# Nanobody design against sirohydrochlorin cobaltochelatase

A loop tryptophan marks this site on bacterial sirohydrochlorin cobaltochelatase. The site also takes in a neighbouring glutamate, a hydrophobic strand surface and a loop near the N-terminus. All structures and binding effects here are computed estimates that experiments would have to confirm.

Target sequence: MTKPSTFTNRAALVLLSHGSLLCGAGQALDEHVGRLRKMGEWLCVEAGFLNYTSPHFLEAVRRCVERGAKMIVVQPYFLVAGKFVTEDLPEQIAQARAEFPDLEFVIGEPIGFDAMLADAILELAAQPRPPQQWRDDLLRAPDYCTRNPECPLYGTEHCPVSLAGGQR

Starting nanobody: QVQLQESGGGLVQAGGSLRLSCAASGNTFALYLAGWYRQAPGKEREFVAAILRNGGTAYADSVKGRFTISRDNAKNTVYLQMNSLKPEDTAVYYCASANRGYWGQGTQVTVSS

The two are predicted to dock like this:
């Protein structure tokens, strides 16, 4: 006797950041997303940004829905629940629910205090590097760029790839 | 393998209250995002409430203000406090691991008028 009990509506996770005019700044969040995907706890894991950096939060939501999500956990990658979490995110969720009326959202708490974060801070403080080396990974962002014209920085003064490749 | 065991269901008059429990055996990450779902006869399973291990909750519109989800992480247990019950709340209630995608066998809640 076999019970048909597959739970097909696993929740997806969106790791939420503000975004940055600094090209490549989203790469650190992509590393977190990759690690979270390997843990296998979610239907899928996406990064989403409120401003400047691709993909926008709403695009991240659409990707999760394309994977079959009926519930999305939004985990703010913020230290505190400022305006972006308390005002902007609810407005974005309202837009997403208008597009996908059956989609449910759970908003996680901002990072705040965590003993593991405090330990990471201590480790970084114990390994001083010259300030010039702090951006080494970001300086390689043009090498990893997919040249997406939908990137909000594309064609602006903040996009070294389109300026270098385009004599326009 | 993680098992989810619901308890606390029963028969109650409209306006009454019940508290459901869901105990998980095994890995505490099984209930990272815990949820309650319900299924009335002849209807599809519907979402009721969810709670993250360290924070956020979500509720279906039909239960907001009447139901409260909570958890005790030390006991690996999730609760659903159901107040102001209505006959339309009659259903089998399922505890679920919404992140991992499995659920328990359910507990019957019947609300008489």
């Amino acid at each position: 006797m076999t019970k048909p009990s597959t739970f097909t509506n696993r929740a997806a996770l969106v790791l939420l950041s503000h975004g940055s005019l600094l090209c490549g700044a989203g790469q650190a969040l992509d590393e977190h997303v990759g690690r979270l995907r390997k843990m296998g706890e979610w239907l899928c894991v996406e990064a989403g940004f409120l401003n400047y950096t691709s993909p926008h939060f709403l695009e991240a939501v659409r990707r999760c829905v394309e994977r079959g999500a009926k519930m999305i956990v939004v985990q703010p990658y913020f230290l505190v629940a400022g305006k972006f979490v308390t005002e902007d995110l609810p407005e974005q969720i309202a837009q997403a629910r208008a597009e996908f009326p059956d989609l449910e959202f759970v908003i996680g708490e901002p990072i705040g205090f965590d003993a593991m974060l405090a330990d990471a801070i201590l480790e970084l403080a114990a390994q001083p590097r010259p300030p010039q080396q702090w951006r080494d990974d970001l300086l390689r962002a043009p090498d990893y760029c997919t040249r997406n014209p939908e990137c909000p920085l594309y064609g602006t003064e903040h996009c070294p790839v389109s300026l270098a490749g385009g004599q326009r | 393998q993680v098992q989810l065991q619901e308890s606390g269901g029963g028969l109650v008059q409209a306006g009454g209250s019940l508290r459901l429990s869901c105990a998980a055996s095994g890995n505490t990450f099984a209930l990272y995002l815990a949820g309650w779902y319900r299924q009335a006869p002849g209807k599809e399973r519907e979402f009721v409430a969810a709670i993250l291990r360290n924070g956020g909750t979500a509720y279906a519109d039909s239960v907001k203000g009447r139901f409260t989800i909570s958890r005790d992480n030390a006991k690996n247990t999730v609760y659903l406090q159901m107040n102001s019950l209505k006959p339309e709340d009659t259903a089998v209630y399922y505890c679920a691991s919404a992140n991992r995608g499995y659920w328990g066998q359910g507990t019957q809640v019947t609300v008489s008028s």

Numbering runs sequentially along each chain, without an antibody scheme. In the starting complex, binder Y32, L33 and N99 surround target W42, while binder Y37, R45 and W103 meet target F7. Each design is made from the best so far, the incumbent, and compared with it.

## 1. A98V

Binder A98, in CDR3, forms a backbone hydrogen bond with target A11. Valine here makes a better predicted binder, and the design becomes the incumbent. V98 keeps the bond and adds packing against target F7 and A11, and binder A96 also reaches F7. The small branched side chain probably fills space that alanine leaves empty.

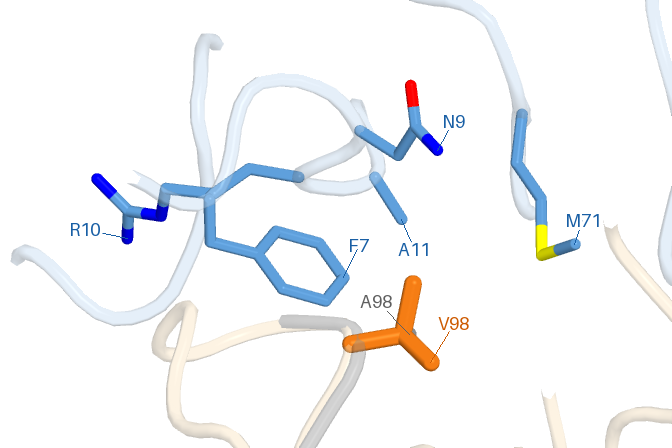
A98V beside target F7, A11 and M71, with the old side chain gray, the new one orange and target residues blue. The close-ups each come from a single predicted structure, whose polar contacts are dashed; the description keeps to bonds found in a majority of the models.

## 2. V98L+R100Y

In CDR3, V98 rests against target F7 and A11, and R100 forms a salt bridge with target E41. Predicted affinity falls, and the incumbent stays. L98 keeps the backbone bond but trades valine's packing for target M71, while Y100 replaces the salt bridge with a hydrogen bond. Either edit could be responsible.

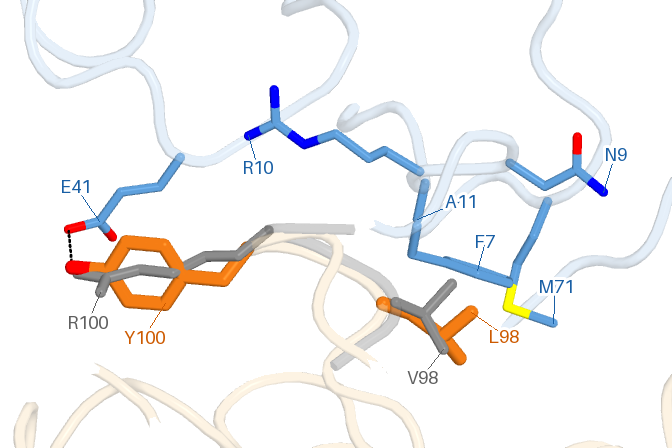
V98L+R100Y with target F7, A11, E41 and M71.

## 3. V98L

Leucine alone now replaces the valine that contacts target F7 and A11. The edit is predicted to be harmful and is dropped. L98 touches target F7 and M71 and still bonds to A11, but no longer packs against it, and binder A96 loses F7. The longer side chain seems to fit this space less well.

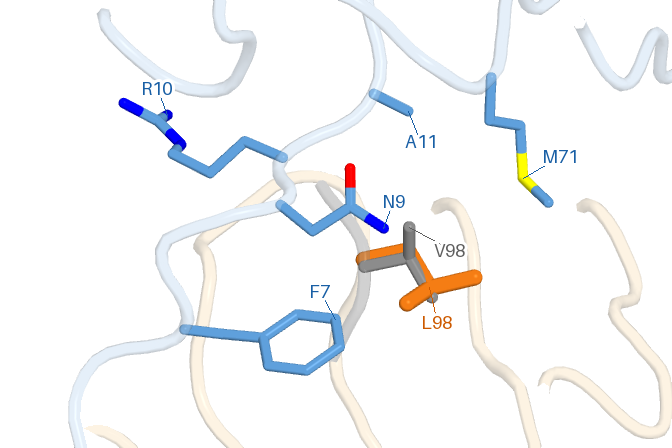
V98L among target F7, A11 and M71.

## 4. Y32E+G101F

Y32 in CDR1 lies against target W42, and G101 in CDR3 only grazes target F7 and R10. The pair brings a large predicted loss and is set aside. The model cannot place this binder reliably, so its contacts are unknown. A negative charge near target E41 or a bulky ring in place of glycine could each be costly.

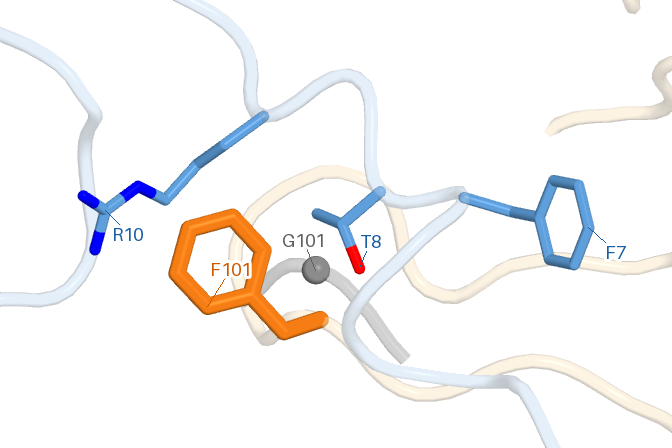
G101F near target F7, T8 and R10.

## 5. Y32I

This edit swaps the binder tyrosine on target W42 for a branched aliphatic residue. It is predicted to be harmless, with no clear gain, so the incumbent keeps Y32. I32 contacts target E41 and W42, and binder G101 gains a backbone hydrogen bond with target F7. Hydrophobic contact with W42 apparently does not require an aromatic ring.

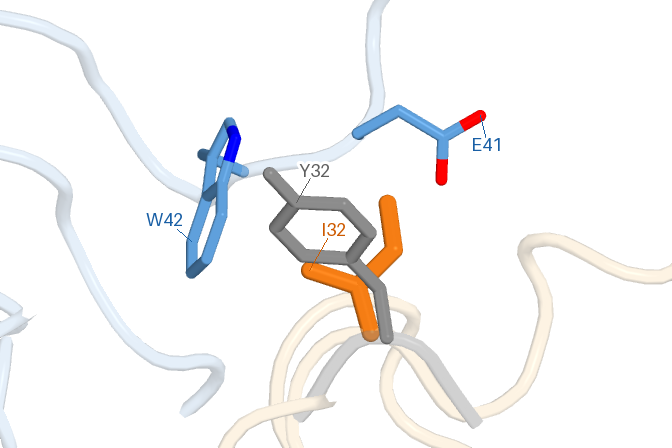
Y32I next to target E41 and W42.

## 6. L33F+V98L

L33 in CDR1 spans target W42 and V73, while binder V98 sits against target F7 and A11. The result is a much poorer predicted binder and is discarded. No dependable binding geometry emerges. The loss exceeds that of V98L alone, which suggests that phenylalanine is too bulky for position 33, at least alongside L98.

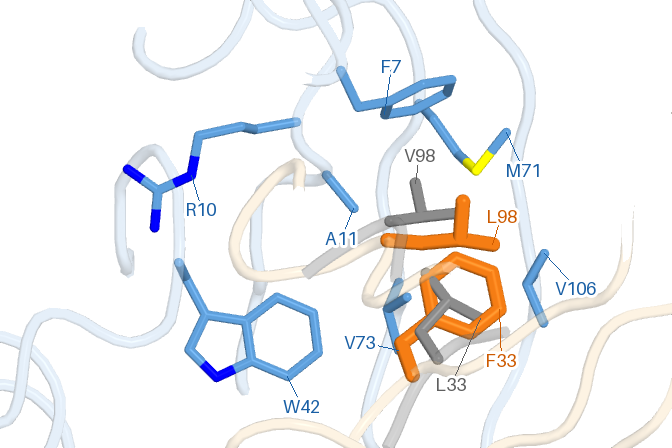
L33F+V98L with target F7, A11, W42 and V73.

## 7. V98L+R100F

These edits replace binder V98, on target F7 and A11, and binder R100, the salt-bridge partner of target E41. They are predicted to destabilize the complex severely, and neither is kept. L98 shifts to target N9 and M71, and F100 lies against E41. Binder L33 loses target W42, and binder Y37 and A96 lose target F7.

Only a hydroxyl separates this design from design 2. A ring beside the glutamate may be more costly when it cannot offer a hydrogen bond.

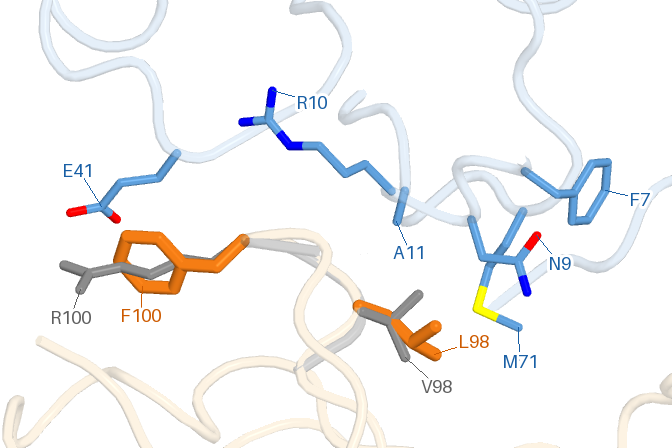
V98L+R100F with target N9, E41 and M71.

## 8. N54K+Y102N

Both positions are peripheral: N54 in CDR2 brushes target E109, and Y102 in CDR3 brushes target F7. Predicted affinity rises, and both edits join A98V in the incumbent. The new side chains still hardly reach the target. Elsewhere, binder Y32 gains contact with target E41 and binder N99 bonds to its backbone, while binder A96 and V98 lose packing on target F7 and A11, respectively.

Lysine may attract E109 at a distance, but the contacts do not clearly explain the gain, and neither edit can be credited alone.

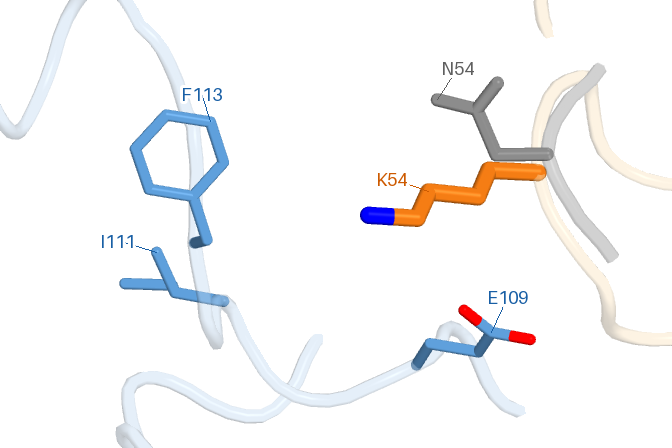
N54K near target E109, I111 and F113.

## 9. N99V

N99 in CDR3 leans on target W42, hydrogen-bonds to the backbone of target E41, and bonds through its own backbone to target R10. Valine causes a large predicted loss, so asparagine stays. V99 keeps the R10 bond and touches E41 and W42, but the E41 hydrogen bond is gone. Binder Y32, L33 and R100 also lose interactions. The asparagine amide probably anchors the loop in a way that nonpolar contact cannot.

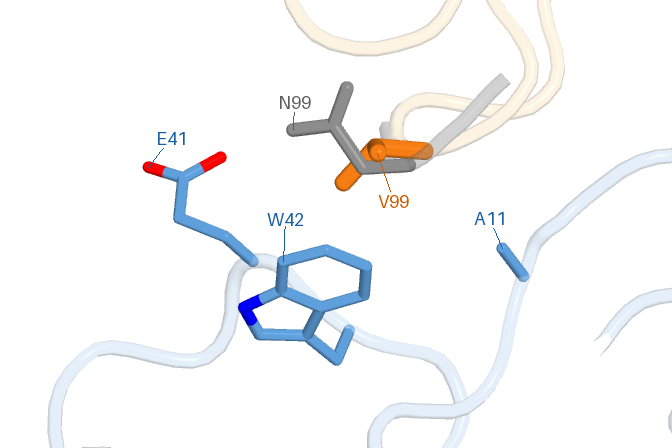
N99V beside target A11, E41 and W42.

## 10. G101I

Binder G101 makes only faint contact with target F7 and R10. With isoleucine, predicted affinity falls sharply, and the incumbent stands. I101 packs against target F7, T8 and R10, yet binder Y32 loses target W42 and binder R100 loses its backbone bond to R10. The added bulk probably displaces the loop, creating contacts at the expense of more useful ones.

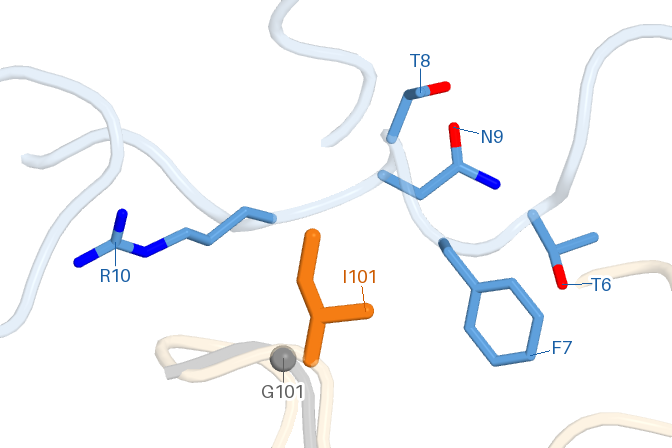
G101I against target F7, T8 and R10.

## 11. G55M+G101D

Two binder glycines change: G55 in CDR2, just within reach of target E109, and G101, close to target F7 and R10. The combination is predicted to be very harmful and is not retained. M55 contacts E109, and D101 hydrogen-bonds to target T8 and the N9 backbone. However, binder N99 loses its bonds to target R10 and E41, and binder Y32 loses E41. As in design 10, a side chain at 101 may disturb CDR3, though G55M could contribute.

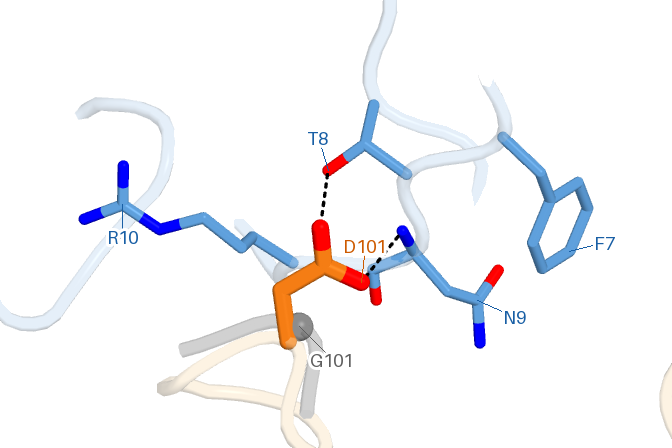
G101D alongside target T8, N9 and R10.

## 12. L33A+Y59P

Binder L33 now contacts target W42, M71, V73 and V106, while Y59 in CDR2 skims target E104. This design is a far poorer predicted binder and goes no further. Its position on the target is uncertain. Alanine may leave a hydrophobic gap, and proline may distort the binder's backbone, but these effects cannot be separated.

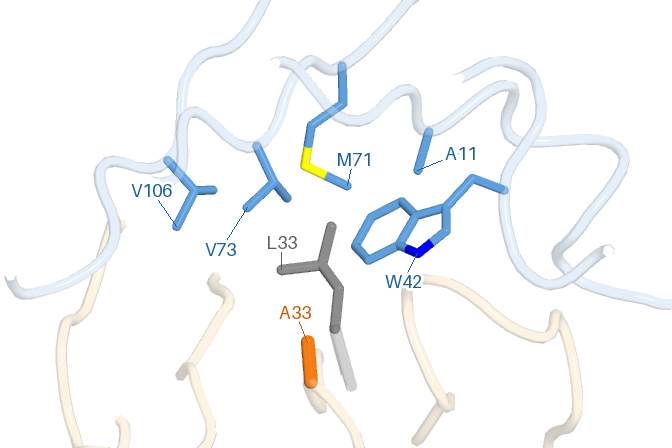
L33A amid target W42, M71, V73 and V106.

## 13. L33Y+N99L

Binder L33 and N99 both touch target W42, with L33 also covering the strand surface and N99 bonding to target R10 and E41. A large predicted loss follows, leaving the incumbent unchanged. The modelled complex is too uncertain to yield contacts. Tyrosine may crowd the strands, and leucine, like valine in design 9, lacks asparagine's hydrogen-bonding amide.

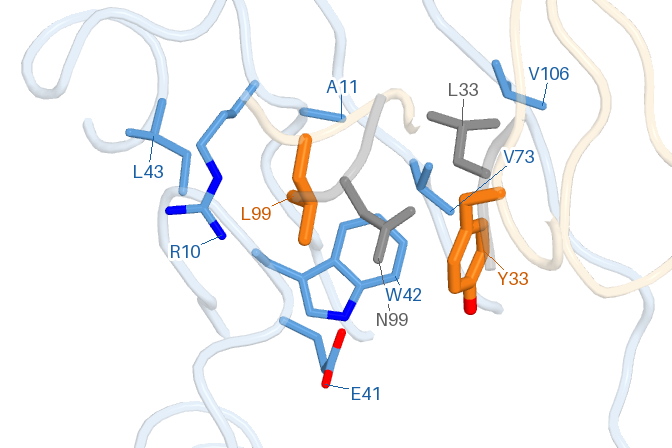
L33Y+N99L laid onto the incumbent's pose, with target R10, E41, W42 and V73.

## 14. F29S+R100G

F29 in CDR1 has no persistent target contact, whereas binder R100 forms a salt bridge with target E41 and a backbone bond to target R10. Together the edits are predicted to be helpful, and both enter the incumbent. S29 likewise makes no lasting contact, and G100 keeps only the backbone bond.

The salt bridge thus appears dispensable, but no new contact explains the gain. Glycine might ease the loop's conformation, or the benefit might come from F29S.

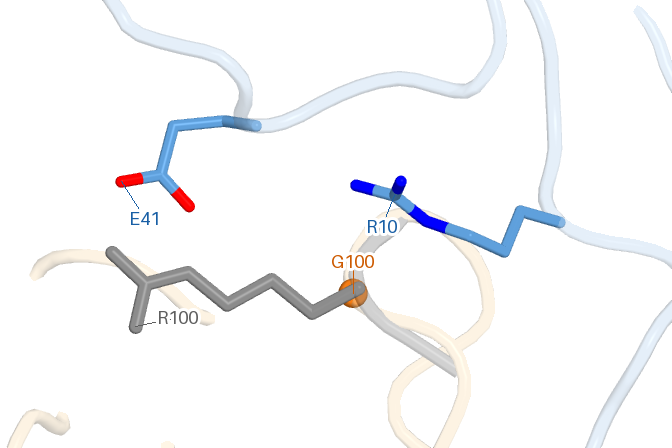
R100G with target R10 and E41.

## 15. L33P+G100Y

Binder L33 nestles among target W42, M71, V73 and V106, and the backbone of binder G100 bonds to target R10. Predicted affinity falls steeply, and neither edit is adopted. No trustworthy placement is found. Proline probably sacrifices leucine's packing and strains the backbone, while tyrosine may restrict CDR3.

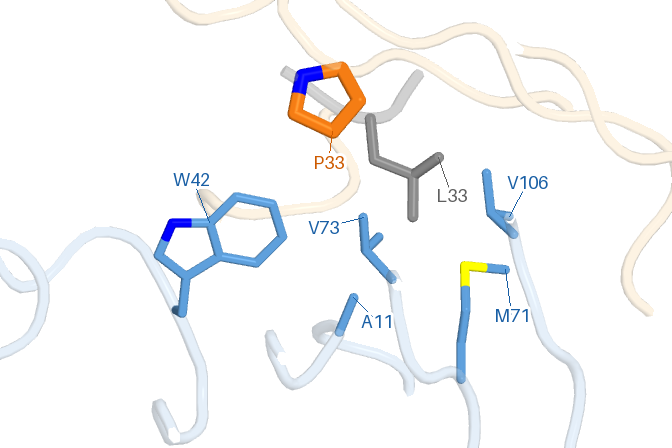
L33P facing target W42, M71, V73 and V106.

## The final design

The best overall is design 14, which carries F29S+N54K+A98V+R100G+Y102N. It is a far better predicted binder than the starting nanobody, and its interface is modelled with confidence.

Final sequence: QVQLQESGGGLVQAGGSLRLSCAASGNTSALYLAGWYRQAPGKEREFVAAILRKGGTAYADSVKGRFTISRDNAKNTVYLQMNSLKPEDTAVYYCASVNGGNWGQGTQVTVSS

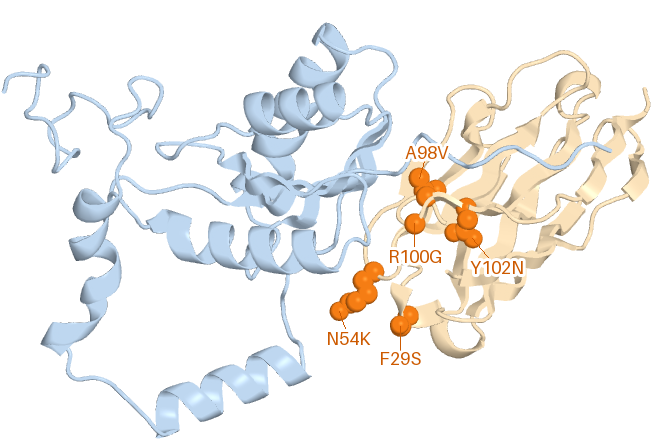
The final complex, with the target pale blue, the binder pale orange and side chains that differ from the start as orange spheres.

## What this target wants

The predictions favor closely fitting hydrophobic side chains on the binder: leucine at 33 between target W42 and the strands, valine at 98 against target F7, and tyrosine or isoleucine at 32 on W42. Unedited binder residues complete the surface, with Y37 and W103 on F7, and F47, A50 and L52 on the strands.

They also favor a CDR3 whose backbone bonds to target R10 and A11, with asparagine at 99 reaching the target E41 backbone and glycine at 101. Glycine at 100, serine at 29, lysine at 54 and asparagine at 102 are supported only as parts of paired edits.

The predictions argue against leucine at 98, a nonpolar residue at 99 and a side chain at 101. Replacing L33 and placing a ring at 100 also look unfavorable, although both are seen only with other edits. Extra contacts are not expected to help when they cost CDR3 its hydrogen bonds to the target.